The target is a DNA-binding CsgD family transcriptional regulator from Streptomycetaceae.

Target sequence: MNNDGPVLSALDAQVLEGVARGESTVQLASRLYLSRQGIEYRVGQMLRRFDAPNRPALVARAHALGVFAAGQWPPRVLPERVK

Starting minibinder sequence: SEEERRIAKIREILSVLKRFLKKLEEAGKLSQALREELLQLVYILMFYSPKEEEVMKYLRKLERKASEEEPDIEELEEAIREVISKVEEALARA

Structure prediction before any mutation:
């Protein structure tokens, strides 16, 4: 069983993809029907989980951990990384 | 191979960075969205690029300039060009 990288909820995957596209907290909150505080909470949890100090580093860590599909920009989360 | 995939990723990110440079030149300023995209590219290159002292030096310089509140755009563009050059040189030696 391959367990080399993180697995994300569908909602967290959508948040991460939006961060990778450069969406603001406000844009993410509007698009996903969440409060800005809810977006910041989820981003904060991912920052800790991925050992990343900020949003750009979070995206880079996700690339390094195999979360995103190869050869695609903006990045998309691989289906096998979504639970 | 894993090394071939690594080099392919570096070349992909360099291609994105070159397109980013054109976007920055057209915009004339570093918006928050552009700043975040640039820092993403820098951090990806830091992870994948050869861990040569000179390559890392220019990547850190670019990271620092991109993080300034109001960076001088011409200096930022030159820092981007320097990173592209140094990474390409390193790949040519590989």
């Amino acid at each position: 069983m391959n367990n080399d990288g993180p697995v994300l909820s569908a909602l967290d995957a959508q948040v991460l993809e939006g961060v990778a596209r450069g969406e603001s907290t406000v844009q993410l909150a509007s698009r996903l029907y969440l409060s800005r505080q809810g977006i910041e909470y989820r981003v904060g949890q991912m920052l800790r989980r991925f050992d990343a100090p900020n949003r750009p580093a979070l995206v880079a860590r996700a690339h390094a951990l195999g979360v995103f599909a190869a050869g695609q920009w903006p990045p998309r989360v691989l289906p096998e990384r979504v639970k | 191979s894993e090394e071939e995939r690594r080099i392919a990723k570096i070349r992909e990110i360099l291609s994105v960075l070159k397109r980013f440079l054109k976007k920055l030149e057209e915009a004339g300023k570093l918006s928050q969205a552009l700043r975040e995209e640039l820092l993403q590219l820098v951090y990806i290159l830091m992870f994948y690029s050869p861990k040569e002292e000179e390559v890392m030096k220019y990547l850190r310089k670019l990271e620092r300039k991109a993080s300034e509140e109001e960076p001088d755009i011409e200096e930022l563009e030159e820092a981007i060009r320097e990173v592209i050059s140094k990474v390409e040189e390193a790949l040519a030696r590989a």

All structures and binding effects described here are computed predictions, not measurements.

The first mutant carries Q40A in binder helix 2, where the glutamine hydrogen-bonds to the backbone of target V19 and rests against P56 and V59. The mutation is computed to be strongly favorable and becomes the baseline. Alanine gives up the hydrogen bond but still meets P56 and V59, suggesting that a methyl group fits this nonpolar spot better than a long polar side chain.

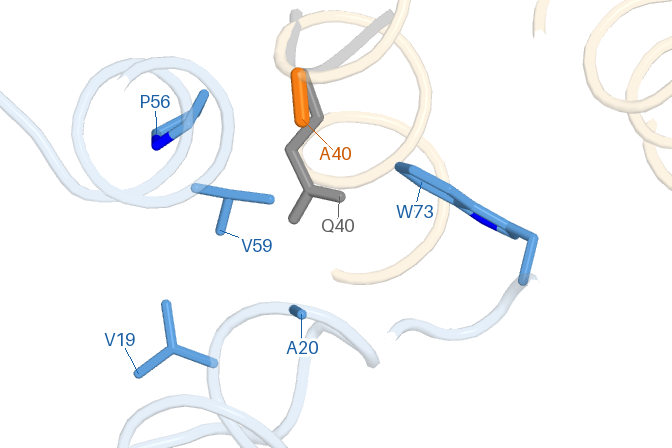
Binder Q40A, with the old side chain in gray, the new one in orange, and target V19, A20, P56, V59 and W73 in blue. In every panel, a dashed line is a polar contact in that particular model; the description keeps to bonds found in a majority of the models.

E36Q and I44L come together. Binder E36 touches target P56, while I44 sits against target A60, H63 and W73. The pair is computed to be strongly unfavorable and is dropped. Both positions keep their partners, Q36 adds target G22, and binder A40 now reaches W73. Leucine's different branching may shift the helix, though neither mutation is isolated.

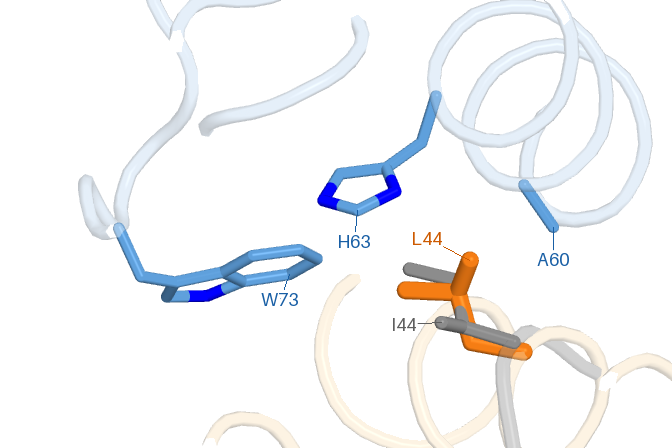
Binder I44L beside target A60, H63 and W73.

Y43F removes the hydroxyl from a binder ring lying on target P56 and A57. It is computed to be unfavorable by a wide margin, so tyrosine stays. Phenylalanine touches the same residues, but binder E37 stops packing against target W73. The hydroxyl appears to matter, although the contacts do not show why.

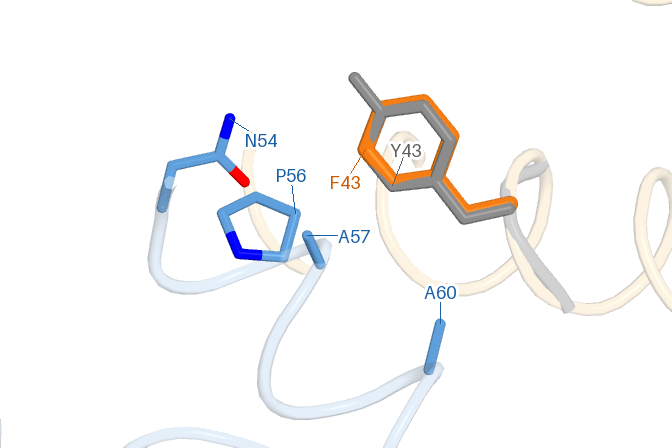
Binder Y43F with target N54, P56, A57 and A60.

E37D and L41Q alter binder residues that both touch target W73, with E37 also hydrogen-bonding to it. This mutant is computed to be highly unfavorable and is set aside. No reliable binding pose emerges. A shorter acid might miss the indole, and a polar amide might cover it less well than leucine.

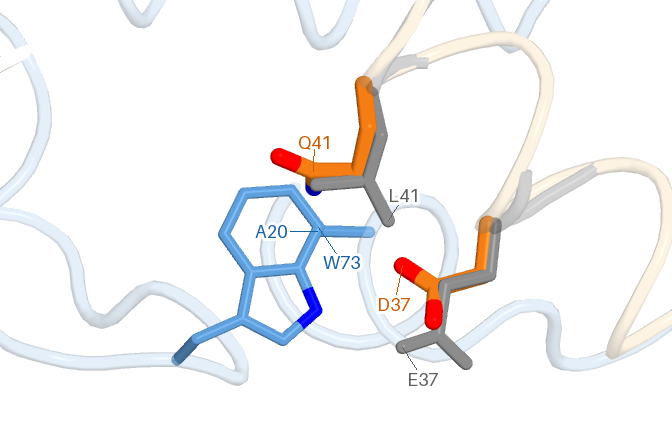
Binder E37D and L41Q, overlaid on the earlier pose, near target A20 and W73.

The next mutant combines E37Q, at that same partner of target W73, with L39F, where the binder's leucine meets target P56. The result is computed to be strongly unfavorable, leaving the baseline unchanged. Q37 hydrogen-bonds to W73 and to the backbone of target R21, against which it also packs. F39 stays on P56, and binder A40 gains contact with W73. Added contacts need not mean a better fit, and the larger ring may sit awkwardly.

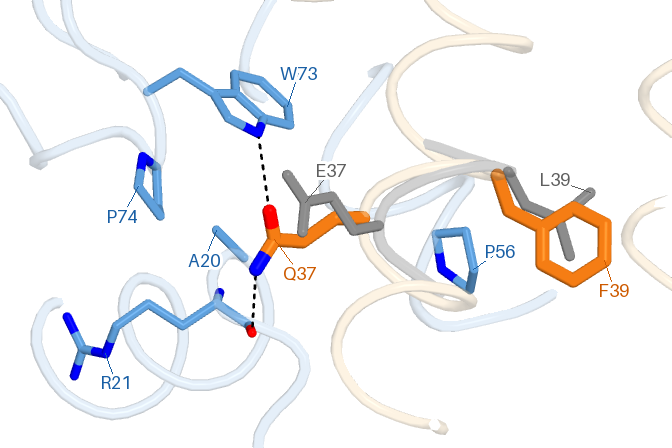
Binder E37Q and L39F among target R21, P56 and W73.

E36R reverses a binder charge beside target P56, and I44V shortens the side chain facing target A60, H63 and W73. Together they are computed to be very unfavorable, and neither is kept. The binder cannot be placed with confidence. Lost nonpolar bulk, the new positive charge or both could be responsible.

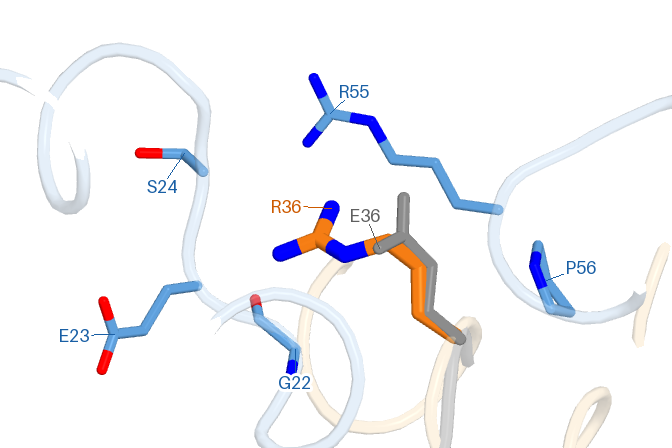
Binder E36R, overlaid on the earlier pose, near target G22, E23, R55 and P56.

E12D and E36D each shorten a binder acid. E12, in helix 1, touches target G71 and hydrogen-bonds to its backbone, while E36 lies against target P56. The pair is computed to be favorable and joins Q40A in the baseline. D12 only grazes G71, D36 stays on P56, and binder Y48 gains a hydrogen bond to target H63. Shorter side chains may let the binder settle better, but their separate effects are unknown.

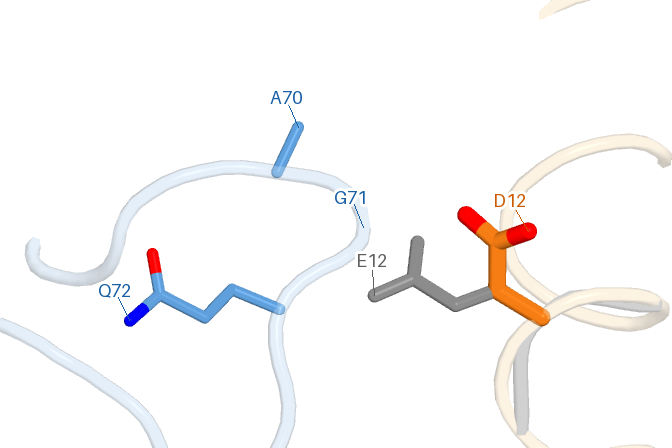
Binder E12D next to target A70, G71 and Q72.

L41M and I44V change binder residues that share target W73, with I44 also reaching A60 and H63. Against the new baseline, the mutant is computed to be strongly unfavorable and is discarded. It has no dependable pose. Both replacements are hydrophobic, so this patch probably requires a particular shape as well.

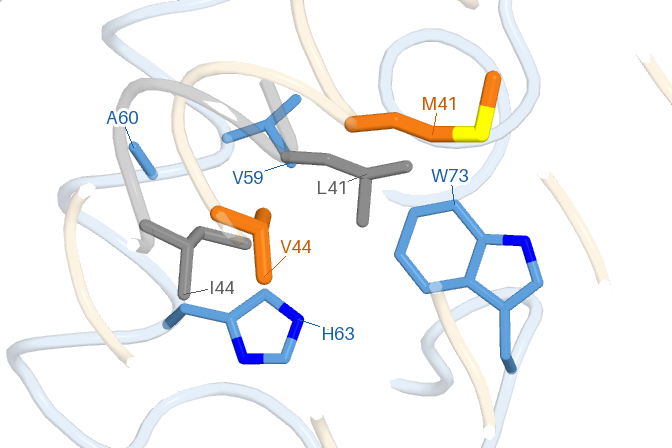
Binder L41M and I44V with target V59, A60, H63 and W73.

V16I enlarges a residue in binder helix 1 that touches target W73. It is computed to be unfavorable, and valine remains. Isoleucine still meets W73, but binder I13 no longer does, so the extra carbon may nudge its neighbor off the ring.

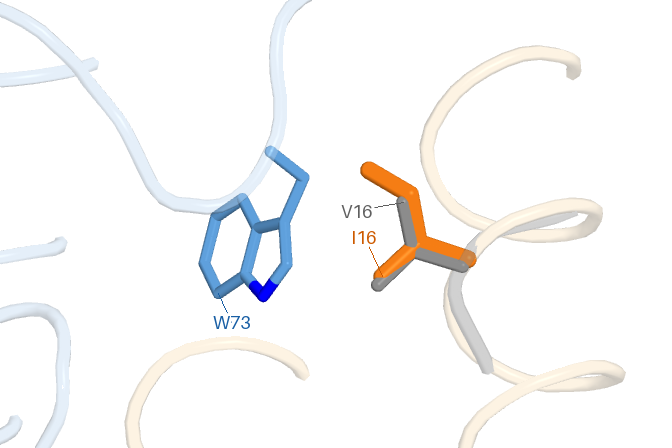
Binder V16I against target W73.

Y43L and Y48L replace the binder tyrosine on target P56 and A57 and the one that contacts and hydrogen-bonds to target H63. The double mutation is computed to be highly unfavorable, so both tyrosines stay. No trustworthy complex is predicted, perhaps because leucine supplies neither a flat ring nor a hydroxyl.

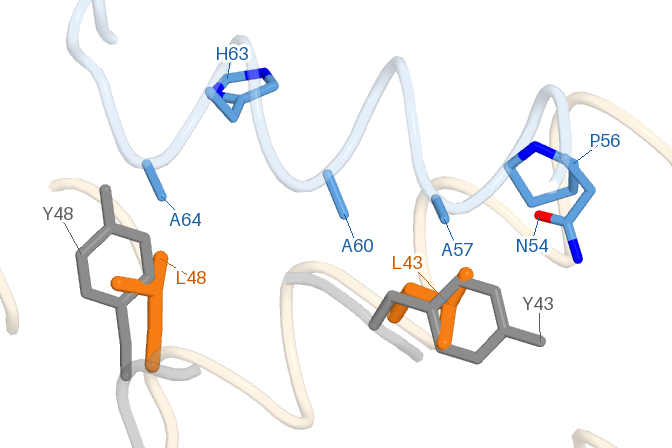
Binder Y43L and Y48L with target P56, A57, H63 and A64.

Y48R changes that same partner of target H63, alongside S67K in binder helix 3, where serine has no persistent target contact. This combination is computed to be strongly unfavorable and is not carried forward. Its placement is uncertain. Trading an interface ring for a flexible cation seems the likelier cause, though S67K may contribute.

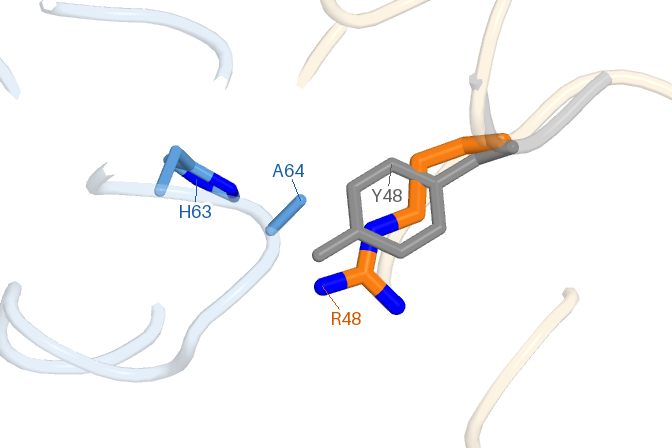
Binder Y48R, overlaid on the earlier pose, beside target H63 and A64.

A40S adds a hydroxyl to the binder alanine on target P56 and V59, while I44E replaces the isoleucine on target A60, H63 and W73. The mutant is computed to be very unfavorable, and the baseline holds. The binder adopts a different pose, with S40 hydrogen-bonding to target R42 and E44 just brushing target S9 and L11. Burying polar groups at the original site is probably too costly.

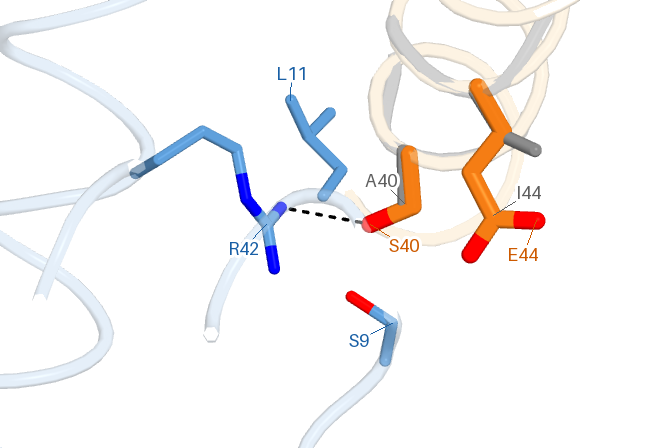
Binder A40S and I44E near target S9, L11 and R42, with the old binder overlaid on the new pose.

A40L enlarges the binder residue facing target P56 and V59, and F47Y adds a hydroxyl to the ring on target A64. They are computed to be unfavorable by a large margin and are dropped. No convincing pose is found. Crowding at position 40 would agree with the Q40A result, but F47Y may carry its own cost.

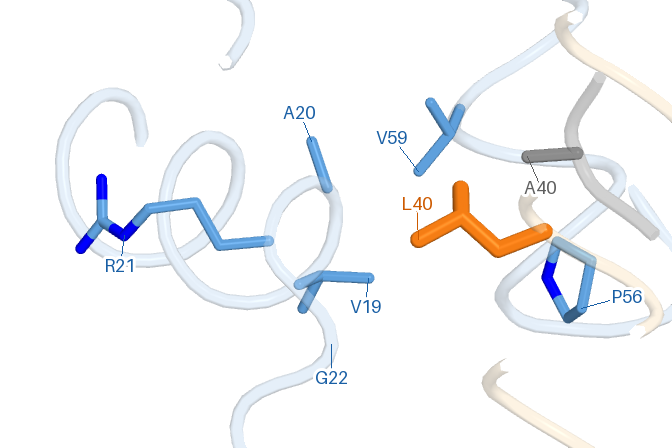
Binder A40L among target V19, A20, P56 and V59.

A40M and Y43F alter binder residues that share target P56 and also touch V59 and A57, respectively. The pair is computed to be strongly unfavorable and is rejected. The complex has no well-defined arrangement. Because Y43F is already costly alone, methionine's part cannot be read from this mutant.

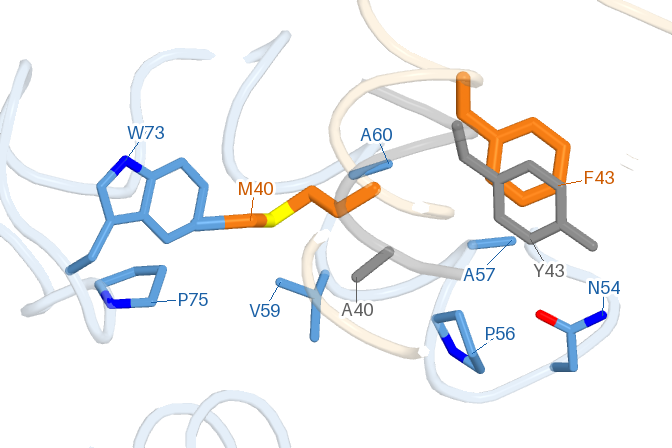
Binder A40M and Y43F with target P56, A57, V59 and W73.

L14A trims a residue in binder helix 1 with no lasting target contact, and E37Q neutralizes the acid that touches and hydrogen-bonds to target W73. This mutant is computed to be favorable, and both mutations enter the baseline. A14 still makes no regular contact, while Q37 switches to target R21, resting against it and hydrogen-bonding to its backbone. Binder I13 leaves W73, and binder Y48 loses its hydrogen bond to target H63. Unlike a carboxylate, an amide can donate to a backbone carbonyl, which may help, although L14A could also contribute.

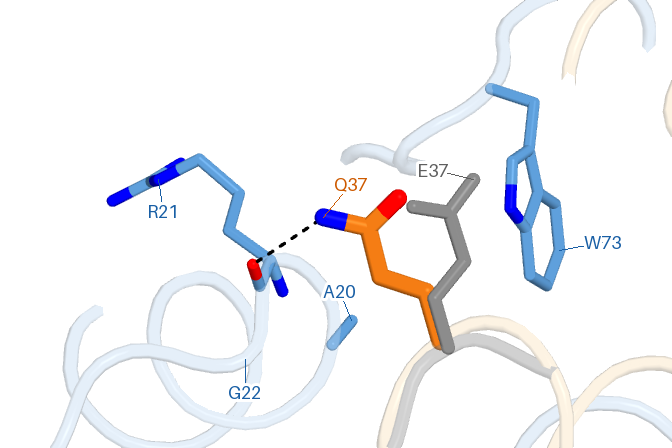
Binder E37Q beside target A20, R21, G22 and W73.

A33V and L41Y add bulk where the binder meets target G22 and W73, respectively. The outcome is computed to be highly unfavorable, so neither is retained. The binder's position cannot be assigned reliably. Either larger side chain might keep helix 2 from seating closely.

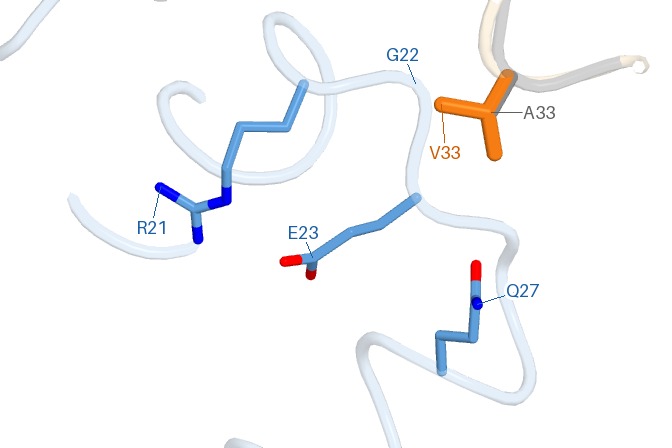
Binder A33V, overlaid on the earlier pose, near target R21, G22, E23 and Q27.

L39F now appears alone, replacing the binder leucine on target P56. It is computed to be strongly unfavorable, and leucine stays. As before, F39 touches P56 and binder A40 picks up target W73, hinting that the ring shifts the helix. L39F could therefore account for the earlier result of its pairing with E37Q.

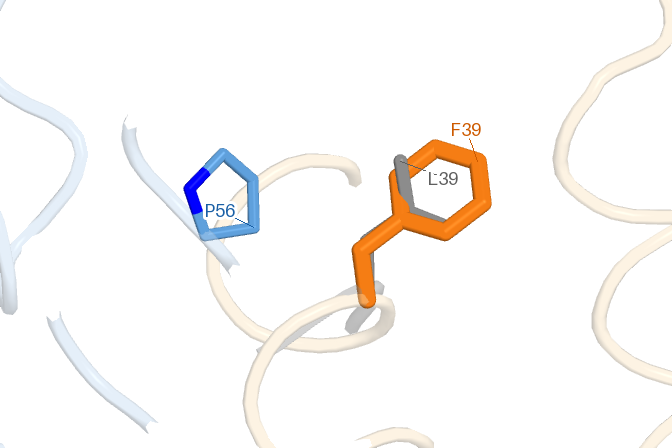
Binder L39F against target P56.

K9N replaces a lysine in binder helix 1 that only skims target H63. The mutation is computed to be roughly neutral and is not adopted. N9 rests on H63, binder I13 returns to target W73, and binder Y48 regains its hydrogen bond to H63. These contacts apparently add little, or are offset by an unseen cost.

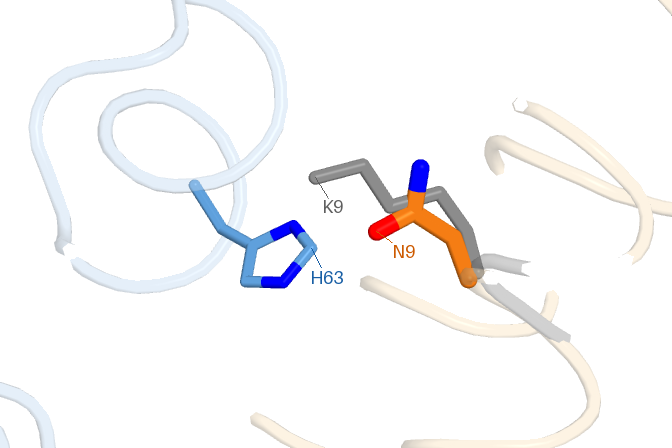
Binder K9N next to target H63.

A40E puts an acid in place of the binder alanine on target P56 and V59. It is computed to be strongly unfavorable, so alanine remains. No credible pose results, plausibly because glutamate brings both bulk and charge to a snug nonpolar spot.

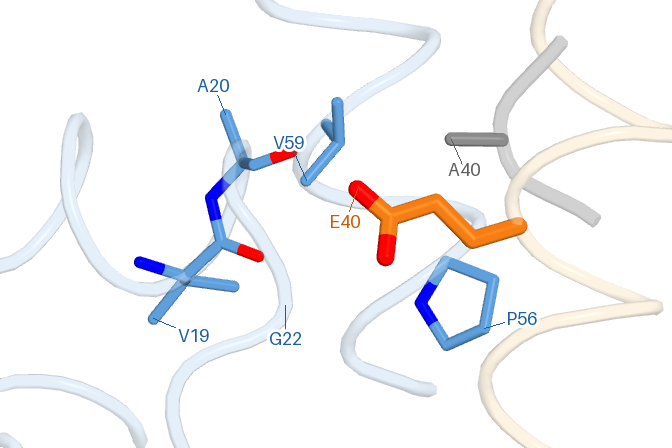
Binder A40E among target V19, A20, G22, P56 and V59.

The best design overall carries E12D, L14A, E36D, E37Q and Q40A. Together these mutations are computed to be strongly favorable relative to the start, and the interface is predicted with confidence.

Final sequence: SEEERRIAKIRDIASVLKRFLKKLEEAGKLSQALRDQLLALVYILMFYSPKEEEVMKYLRKLERKASEEEPDIEELEEAIREVISKVEEALARA

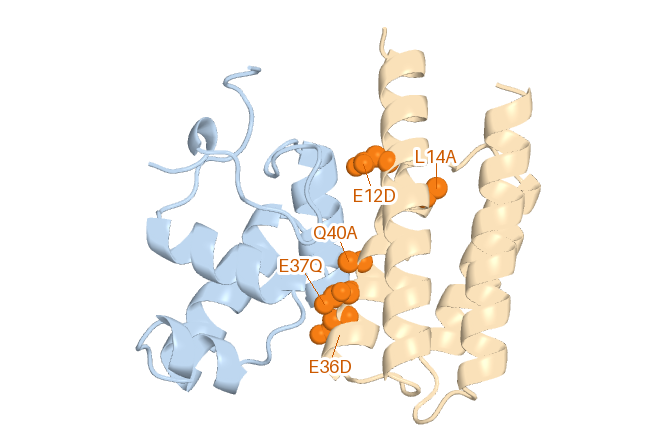
The final complex, with the target in pale blue, the binder in pale orange and the side chains that differ from the start as orange spheres.

The predictions favor a binder whose helix 2 lays a closely fitted, mostly nonpolar face across target P56, A57, V59, A60, H63, A64 and W73. The clearest preferences, from single mutations in the binder, are a small alanine at 40, leucine over phenylalanine at 39, tyrosine over phenylalanine at 43 and, less strongly, valine over isoleucine at 16. Paired mutations suggest also keeping the binder's small A33, aliphatic L41 and I44, and aromatic F47 and Y48.

Around that face, the predictions favor short acids at binder positions 12 and 36 and a glutamine at 37 that reaches the backbone of target R21, though each is supported only as part of a pair. They argue against long polar or charged side chains at 40, and against reshaping the nonpolar face or making it polar. Extra contacts alone are a poor guide to better predicted binding.